Q: A proline wedged into a run of acidic residues marks a patch on this target, a bacteriocin immunity protein from Companilactobacillus. The binder is an antibody Fv.

Target: MKYNKETADKILKLTNECLDDPEISSDEKLNSLLGELNQKVKYQKRFKNSTGLRKQVGKYVRKHGFQMPQKLSDLLEALSEANANSGSKRNWLSGFQN

Starting binder: VH: QVQLQESGPGLVQPSQSLSITCTVSGFSHTDRRVHWVRQSPGKGLEWLGVIKSSGSTSYNAAFISRLSISKDNSKSQVFFKMNSLQTNDTAIYFCVRMPYGAGYEHYWGQGTLVTVSA VL: DVLMTQTPLSLPVSLGDQASISCRSSQTVLSKYGNNFLEWYLQKPGQSPKLLIYKGSNRASGVPDRFSGSGSGTDFTLKISRVEAADLGVYYCFQDLQIPLTFGGGTKLEIK

Predicted complex (target, then binder):
């Protein structure tokens, strides 16, 4: 349910790297979702809106010539692993191309 | 309602070190990058360096040998230290918070005047 | 270093006039993702700079629509459609694509 400390720290580190990257953080909707992610993980040790974040990442990638920034990819992978600990090891990035 | 406040010595003698503390209040995302900028009559606005959320820094090459930027996230403070000041380092020094995205605003401190005089 | 050249250095106007300020960079400030990392600031006497325009053409929160930014790559323009007394001060352009981040030399908007 809640992320353990190691998982939360990893997600926070990756989230802050994305927020520090002007290419990513200058997209208004991504910046807002990443800010929410930072707050939820920092103060509640969980994030429930991975579907919303994945959707906005897809929109970003399509707007920017199908280029996925590595920092954003790493964050999404970490979230997928953290949320899949309850029984699934699916790489939700492989579902990105639905 | 994000506020940045610089505090520093005001008057410094040549060859001494300058230490300035930037205190950030009113912002729930304390792990965003903070830049340092100074303003002087001779050189206008100069970017000095940045500390990122990760704690990593980048410096203007003209200052890298004598400048260090650090932070204490638990106190919401960023520290600026510059060694070996000369009279041409007399300037107003600002800390600047540069968030991007929706509600895009840069937050500048009000600045602290540092005078380097014998 | 990316050199930012502003023209004019001083721009005398009457209230109600249109004003136009140019900024040219020695290297492109257009990122590989298509963002122009060019900002405009206004600094009034005794105050810190205040952000007007980011990413070349986007108005910051609370900035009136009589301010507009345009341009891409190396050539940018700030326009003020009807100058008011509150608009007087020094305008700076700024690039934040390449380290060191660099400012233009400023353009003083003042009454004739």
């Amino acid at each position: 349910m809640k992320y353990n400390k190691e998982t939360a720290d990893k997600i926070l580190k990756l989230t802050n790297e994305c927020l520090d990257d002007p290419e990513i953080s200058s997209d208004e909707k991504l910046n807002s979702l990443l800010g929410e992610l930072n707050q939820k993980v920092k103060y509640q040790k969980r994030f429930k809106n991975s579907t919303g974040l994945r959707k906005q990442v897809g929109k970003y990638v399509r707007k920017h010539g199908f280029q996925m920034p590595q920092k954003l990819s790493d964050l999404l992978e970490a979230l997928s692993e953290a949320n899949a600990n309850s029984g699934s090891k699916r790489n939700w990035l492989s579902g990105f191309q639905n | 309602q994000v506020q940045l406040q610089e505090s520093g010595p005001g008057l410094v003698q040549p060859s001494q070190s300058l230490s300035i503390t930037c205190t950030v209040s009113g912002f729930s995302h304390t792990d965003r990058r903070v830049h340092w900028v100074r303003q002087s009559p001779g050189k206008g606005l100069e970017w000095l360096g940045v500390i990122k959320s990760s704690g990593s820094t980048s410096y203007n090459a003209a200052f890298i040998s004598r400048l260090s930027i650090s932070k204490d996230n638990s106190k919401s403070q960023v520290f600026f230290k510059m060694n070996s000041l000369q009279t041409n380092d007399t300037a107003i020094y600002f800390c600047v918070r540069m968030p991007y995205g929706a509600g895009y605003e840069h937050y500048w401190g009000q600045g602290t005047l540092v005078t380097v005089s014998a | 270093d990316v050199l930012m050249t502003q023209t004019p250095l001083s721009l005398p106007v009457s209230l109600g006039d249109q004003a136009s300020i140019s900024c040219r960079s020695s290297q492109t400030v257009l990122s590989k993702y298509g963002n122009n990392f060019l900002e405009w600031y206004l600094q009034k006497p005794g105050q810190s700079p205040k952000l007007l325009i980011y990413k070349g053409s986007n108005r910051a929160s609370g900035v009136p629509d009589r301010f507009s930014g345009s341009g891409s790559g190396t050539d940018f323009t700030l326009k003020i459609s009807r100058v008011e007394a509150a608009d007087l001060g020094v305008y700076y352009c700024f690039q934040d694509l390449q380290i060191p981040l660099t400012f233009g030399g400023g353009t003083k908007l003042e009454i004739k």

How should I read the mutants?

A: Every structure and binding outcome comes from prediction, not measurement. Each mutant is compared with the parent sequence, the best design so far. H: and L: mark the binder's heavy and light chains, target residues have no prefix, and numbering runs sequentially along each chain.

Q: The starting binder has no reliable pose, so H:S53 in CDR-H2 has no defined partners. What does H:S53Y do?

A: It is predicted to boost binding and becomes the parent sequence. The tyrosine rests against N16 and makes a backbone hydrogen bond to D20. Its broad ring probably offers this helix a surface that serine cannot.

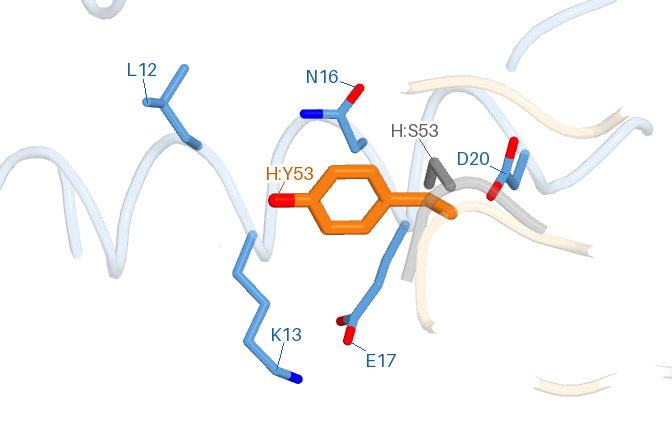
H:S53Y near N16, E17 and D20, with the old side chain gray, the new one orange and target residues blue. Here and below, any dashes link polar atoms that lie close in one sampled model; the text follows the consensus of the predictions, so the two can differ.

Q: H:S54 and H:A102 have no steady partners, while L:Y33 in CDR-L1 lies against E23, Q67 and P69, with a backbone hydrogen bond to H64. What about H:S54E, H:A102F and L:Y33F?

A: Predicted binding is about unchanged, so the parent sequence stays. L:F33 keeps the packing without that bond, H:F102 grazes E28 and N31, and H:E54 approaches the likewise negative D20. A new salt bridge from H:R33 to D20 may offset the repulsion.

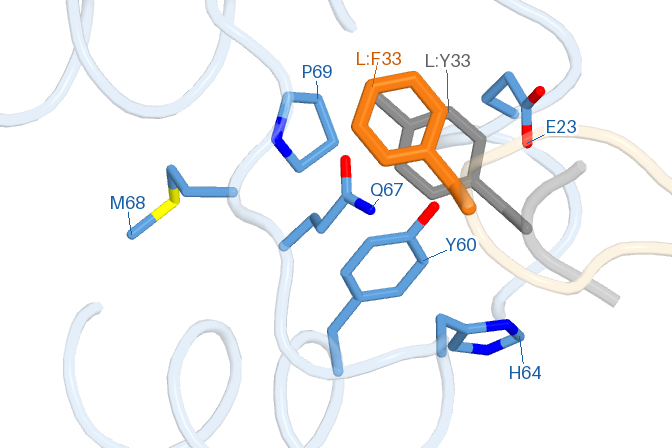
L:Y33F beside E23, H64, Q67 and P69.

Q: Take H:D31W, H:Y104E and L:N35H. H:D31 brushes N16 and K42, H:Y104 skims S25 and E28, and L:N35 hydrogen-bonds to E23. What follows?

A: Together they are predicted to diminish binding sharply, leaving no reliable pose. Placing glutamate near E28 or disturbing the E23 bond could be responsible.

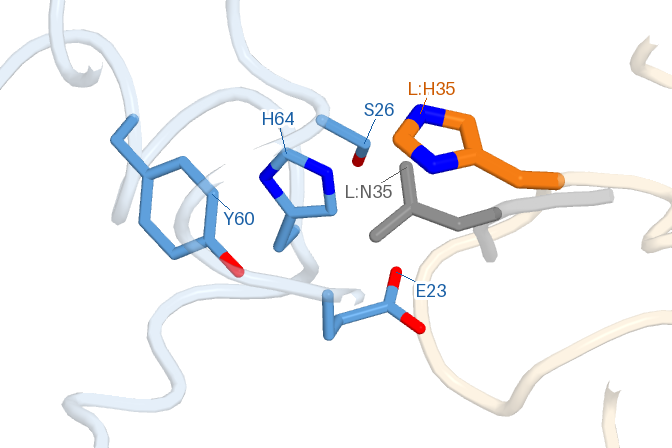
L:N35H with E23, S26 and H64.

Q: How about H:A102Y, H:Y104S and L:Y33L, replacing an unengaged alanine, the tyrosine near S25 and E28, and the ring on E23, Q67 and P69?

A: This mutant is predicted to diminish binding greatly, and no dependable pose emerges. Leucine may fit poorly where a flat ring lies, though either heavy-chain mutation could contribute.

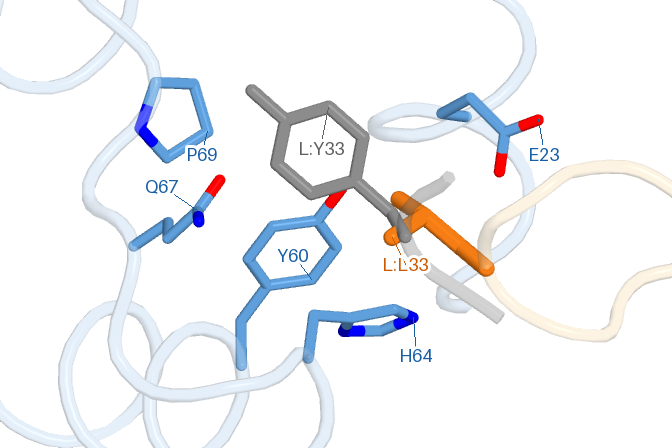
L:Y33L among E23, Q67 and P69.

Q: Suppose H:A102F and L:Y33F come with L:G34V. Of the old residues, only L:Y33 has steady partners: E23, H64, Q67 and P69.

A: The combination is predicted to boost binding, and all three carry forward. L:F33 retains those contacts, L:V34 meets H64, and H:F102 reaches G35. Valine plausibly adds packing that glycine cannot, but the earlier phenylalanine pair comes with H:S54E, so valine's share is uncertain.

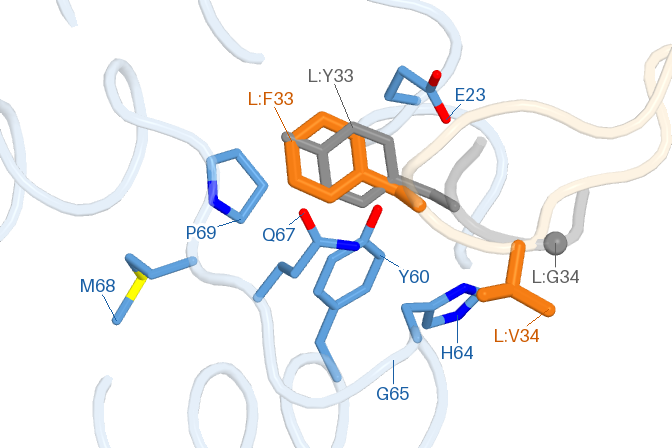
L:Y33F and L:G34V near E23, H64 and Q67.

Q: H:Y53 now lies along N16, E17 and D20, and L:F33 along E23, Q67 and P69. What happens with H:Y53T and L:F33L?

A: Predicted binding diminishes steeply, with no trustworthy pose. Both rings give way to smaller side chains, suggesting that at least one is an anchor.

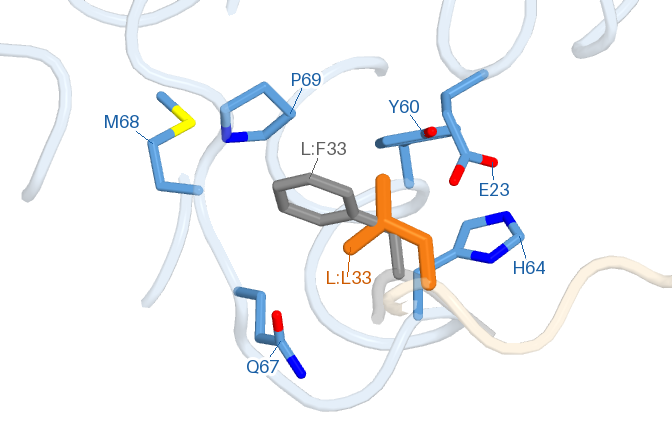
L:F33L beside E23, Q67 and P69.

Q: And H:R32E, H:P99A and L:N35E? H:R32 leans on L19, H:P99 grazes P22, and L:N35 hydrogen-bonds to E23 and H64.

A: They are predicted to diminish binding severely, and the binder cannot be placed reliably. Two added carboxylates facing an acidic patch make repulsion a likely cause.

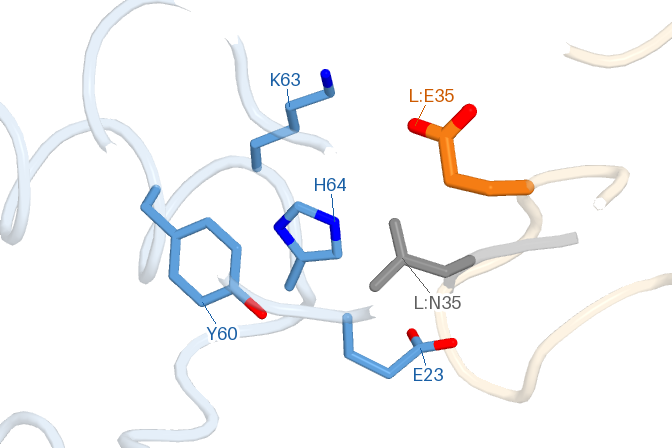
L:N35E with E23, K63 and H64.

Q: H:S54E, H:E105Q and L:G56A all replace residues without steady target contacts. How do they fare?

A: They are predicted to boost binding and join the parent sequence. The contacts do not explain why: H:Q105 and L:A56 remain unengaged, and H:E54 sits near the like charge of D20.

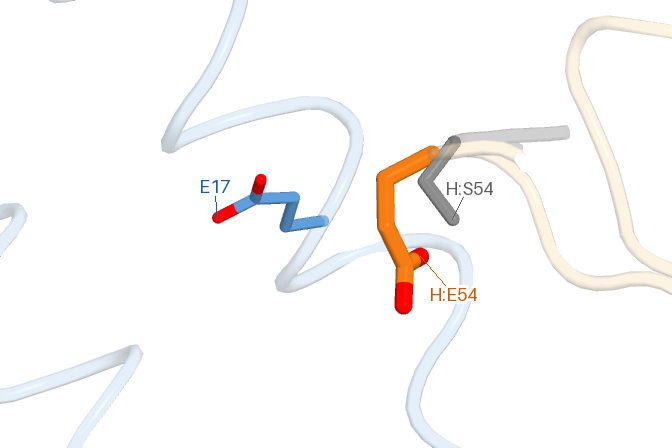
H:S54E near E17.

Q: What of H:Y53K and L:N35T, where the tyrosine covers N16, E17 and D20 and the asparagine bonds to E23?

A: The pair is predicted to diminish binding greatly. The binder adopts a different pose, with H:K53 just reaching S32 and L:T35 lacking a steady partner. Positive charge apparently cannot make up for the lost ring and hydrogen bond.

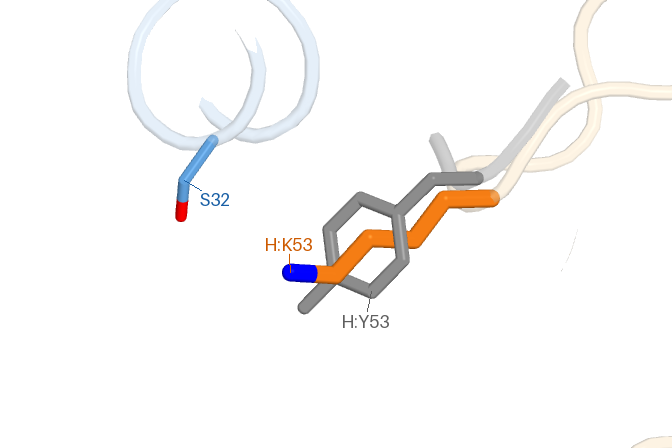
H:Y53K near S32, with the parent binder overlaid on the mutant's pose.

Q: Within CDR-L1, L:S31 hydrogen-bonds to E23, L:F33 contacts E23, H64 and Q67 through P69, and L:V34 touches H64. What do L:S31H, L:F33S and L:V34L do?

A: Binding is expected to diminish sharply, and no credible pose remains. Removing the ring while enlarging its neighbors may spoil the loop's fit.

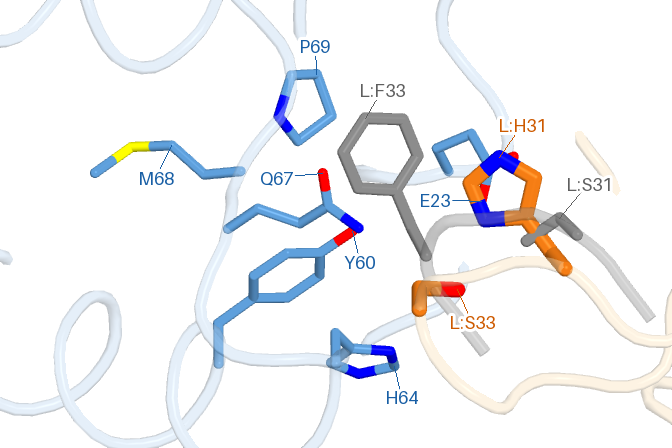
L:F33S and L:S31H, overlaid on the parent's pose, near E23, Q67 and P69.

Q: Consider H:P99I and L:V34R. The proline now has no steady partner, and the valine rests on H64.

A: This pair is predicted to boost binding, and both are kept. L:R34 spans H64 and G65, while H:I99 stays unengaged. Elsewhere, H:F102 gains a backbone hydrogen bond to E28 and H:R33 leaves P22. Arginine's reach or a CDR-H3 backbone freed from proline could account for the gain.

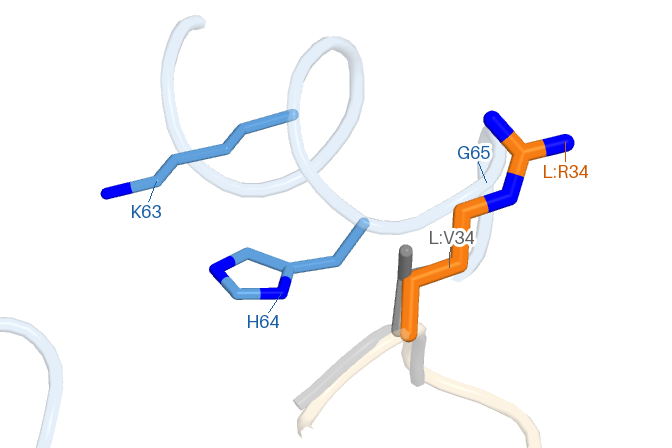
L:V34R beside K63, H64 and G65.

Q: H:F102 has that backbone bond to E28, and L:S31 bonds to E23. What about H:F102R with L:S31R?

A: They are predicted to diminish binding greatly, even though L:R31 forms a salt bridge with E23 and H:R102 lies against E28. H:G103 loses its backbone bond to E28, and L:F33 comes off E23. The long side chains seem to disrupt more than their charges repay.

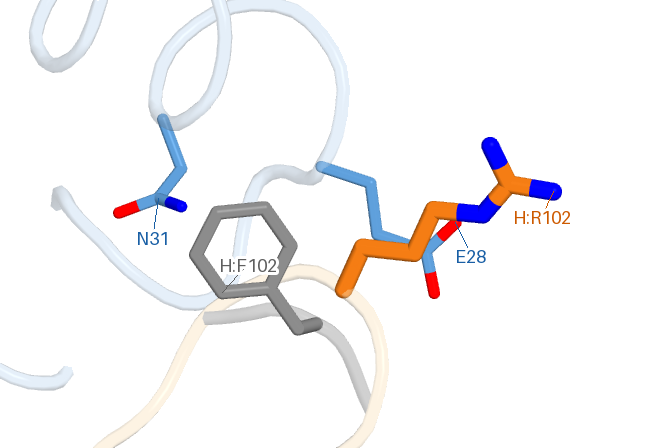
H:F102R with E28 and N31.

Q: H:R32 engages N16, L19 and D20, H:Y53 covers N16, E17 and D20, and L:F33 contacts E23, H64 and Q67 through P69. How do H:R32Y, H:Y53Q and L:F33N compare?

A: Modelled binding diminishes drastically, without a reliable pose. Polar amides probably cannot reproduce the rings' packing, although losing the arginine may matter too.

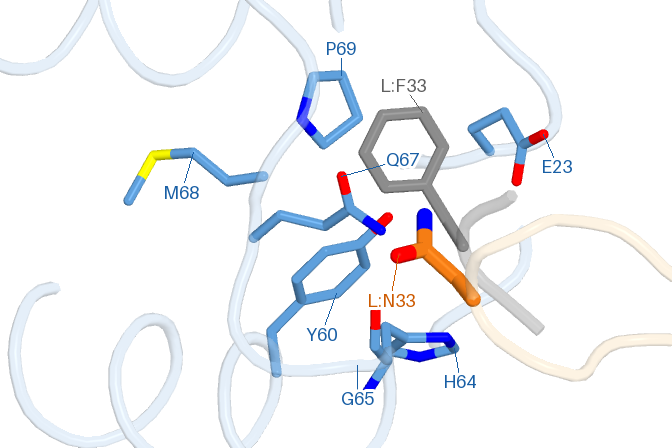
L:F33N, overlaid on the parent's pose, near E23, Q67 and P69.

Q: What does L:R34Y do alone, given that the arginine lies against H64 and G65?

A: Predicted binding holds roughly level, so arginine stays. Tyrosine touches the same residues, suggesting that packing matters more here than charge.

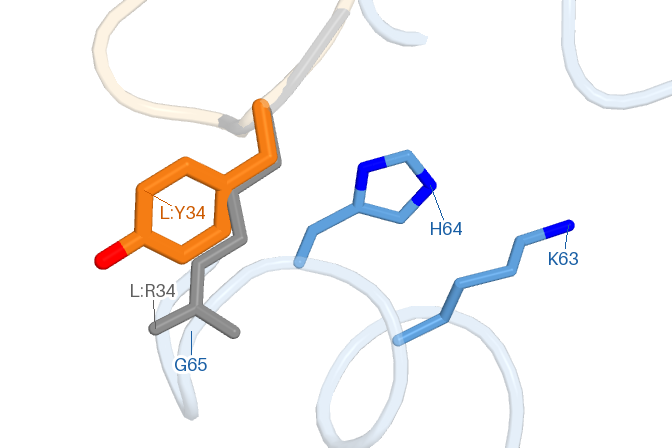
L:R34Y beside K63, H64 and G65.

Q: H:R33 holds D20 by a salt bridge and hydrogen bonds, H:Y100 covers P22, S25 and S26, and H:G103 has a backbone bond to E28. What comes of H:R33T, H:Y100D and H:G103P?

A: The trio is predicted to diminish binding severely. H:T33 and H:P103 have no steady partners, while H:D100 keeps P22 and makes a backbone bond to S25. The lost grip on D20 and E28 is a likely cause, as threonine lacks arginine's charge and proline has no backbone NH to donate.

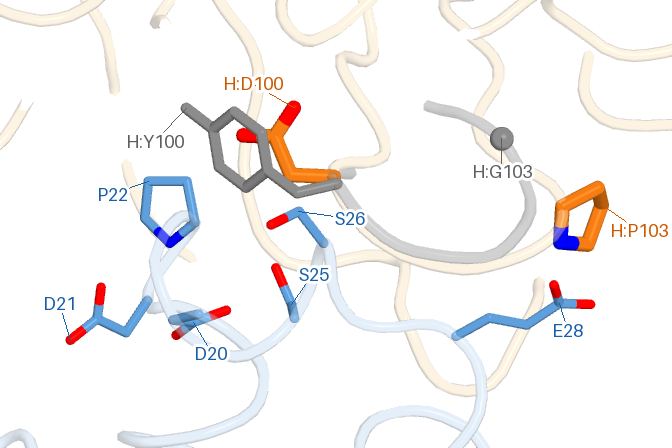
H:Y100D and H:G103P near P22, S25, S26 and E28.

Q: L:K55 in CDR-L2 rests on S26 and hydrogen-bonds to its side chain and backbone. What about L:K55N?

A: It is predicted to diminish binding. Asparagine only grazes S26, probably being too short to keep those bonds. H:Y100 also leaves S26, and H:R32 trades its bond to N16 for one to the backbone of L19.

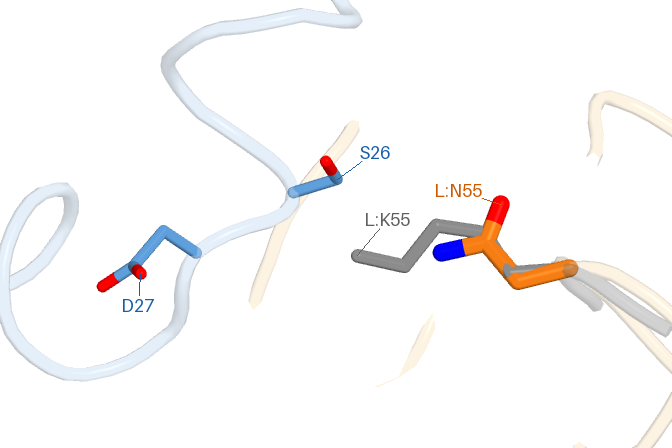
L:K55N with S26 and D27.

Q: Which design comes out best overall?

A: The mutant that adds H:P99I and L:V34R. Relative to the start, it carries H:S53Y, H:S54E, H:P99I, H:A102F, H:E105Q, L:Y33F, L:G34R and L:G56A, which together are predicted to boost binding greatly and give a confidently modelled interface.

Final binder: VH: QVQLQESGPGLVQPSQSLSITCTVSGFSHTDRRVHWVRQSPGKGLEWLGVIKYEGSTSYNAAFISRLSISKDNSKSQVFFKMNSLQTNDTAIYFCVRMIYGFGYQHYWGQGTLVTVSA VL: DVLMTQTPLSLPVSLGDQASISCRSSQTVLSKFRNNFLEWYLQKPGQSPKLLIYKASNRASGVPDRFSGSGSGTDFTLKISRVEAADLGVYYCFQDLQIPLTFGGGTKLEIK

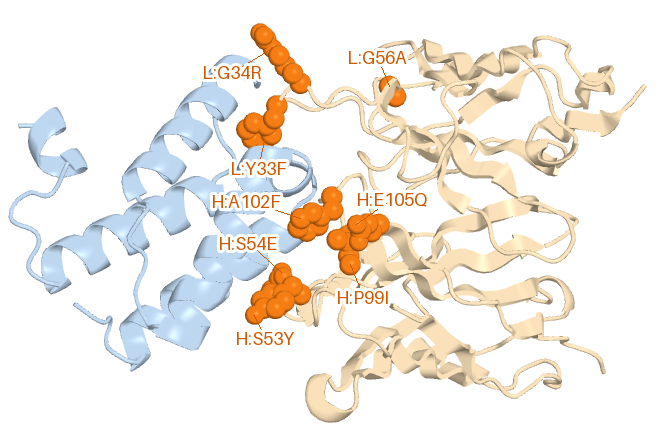
The whole final complex, with the target pale blue, the binder pale orange and side chains that differ from the start as orange spheres.

Q: So what does this target want from a binder?

A: The predictions favor two aromatic anchors: H:Y53 along N16, E17 and D20, and phenylalanine or tyrosine at L:33 against E23, Q67 and P69. Only the first has support from a single mutation. Around them, the favored interface pairs H:R33 with D20, the small polar L:S31 and L:N35 with E23, and the long L:K55 with S26. H:R32 meets N16 and L19, H:Y100 covers P22, and the CDR-H3 backbone bonds to E28. At L:34, arginine and tyrosine serve about equally against H64 and G65.

The predictions disfavor shortening L:K55, as well as combinations that remove the anchor rings, enlarge L:S31, replace L:N35 or put proline at H:103. Added acids mostly accompany losses, with H:E54 the exception, yet added positive charge is no guarantee. On this acidic patch, charge appears to help only where the side chain also fits.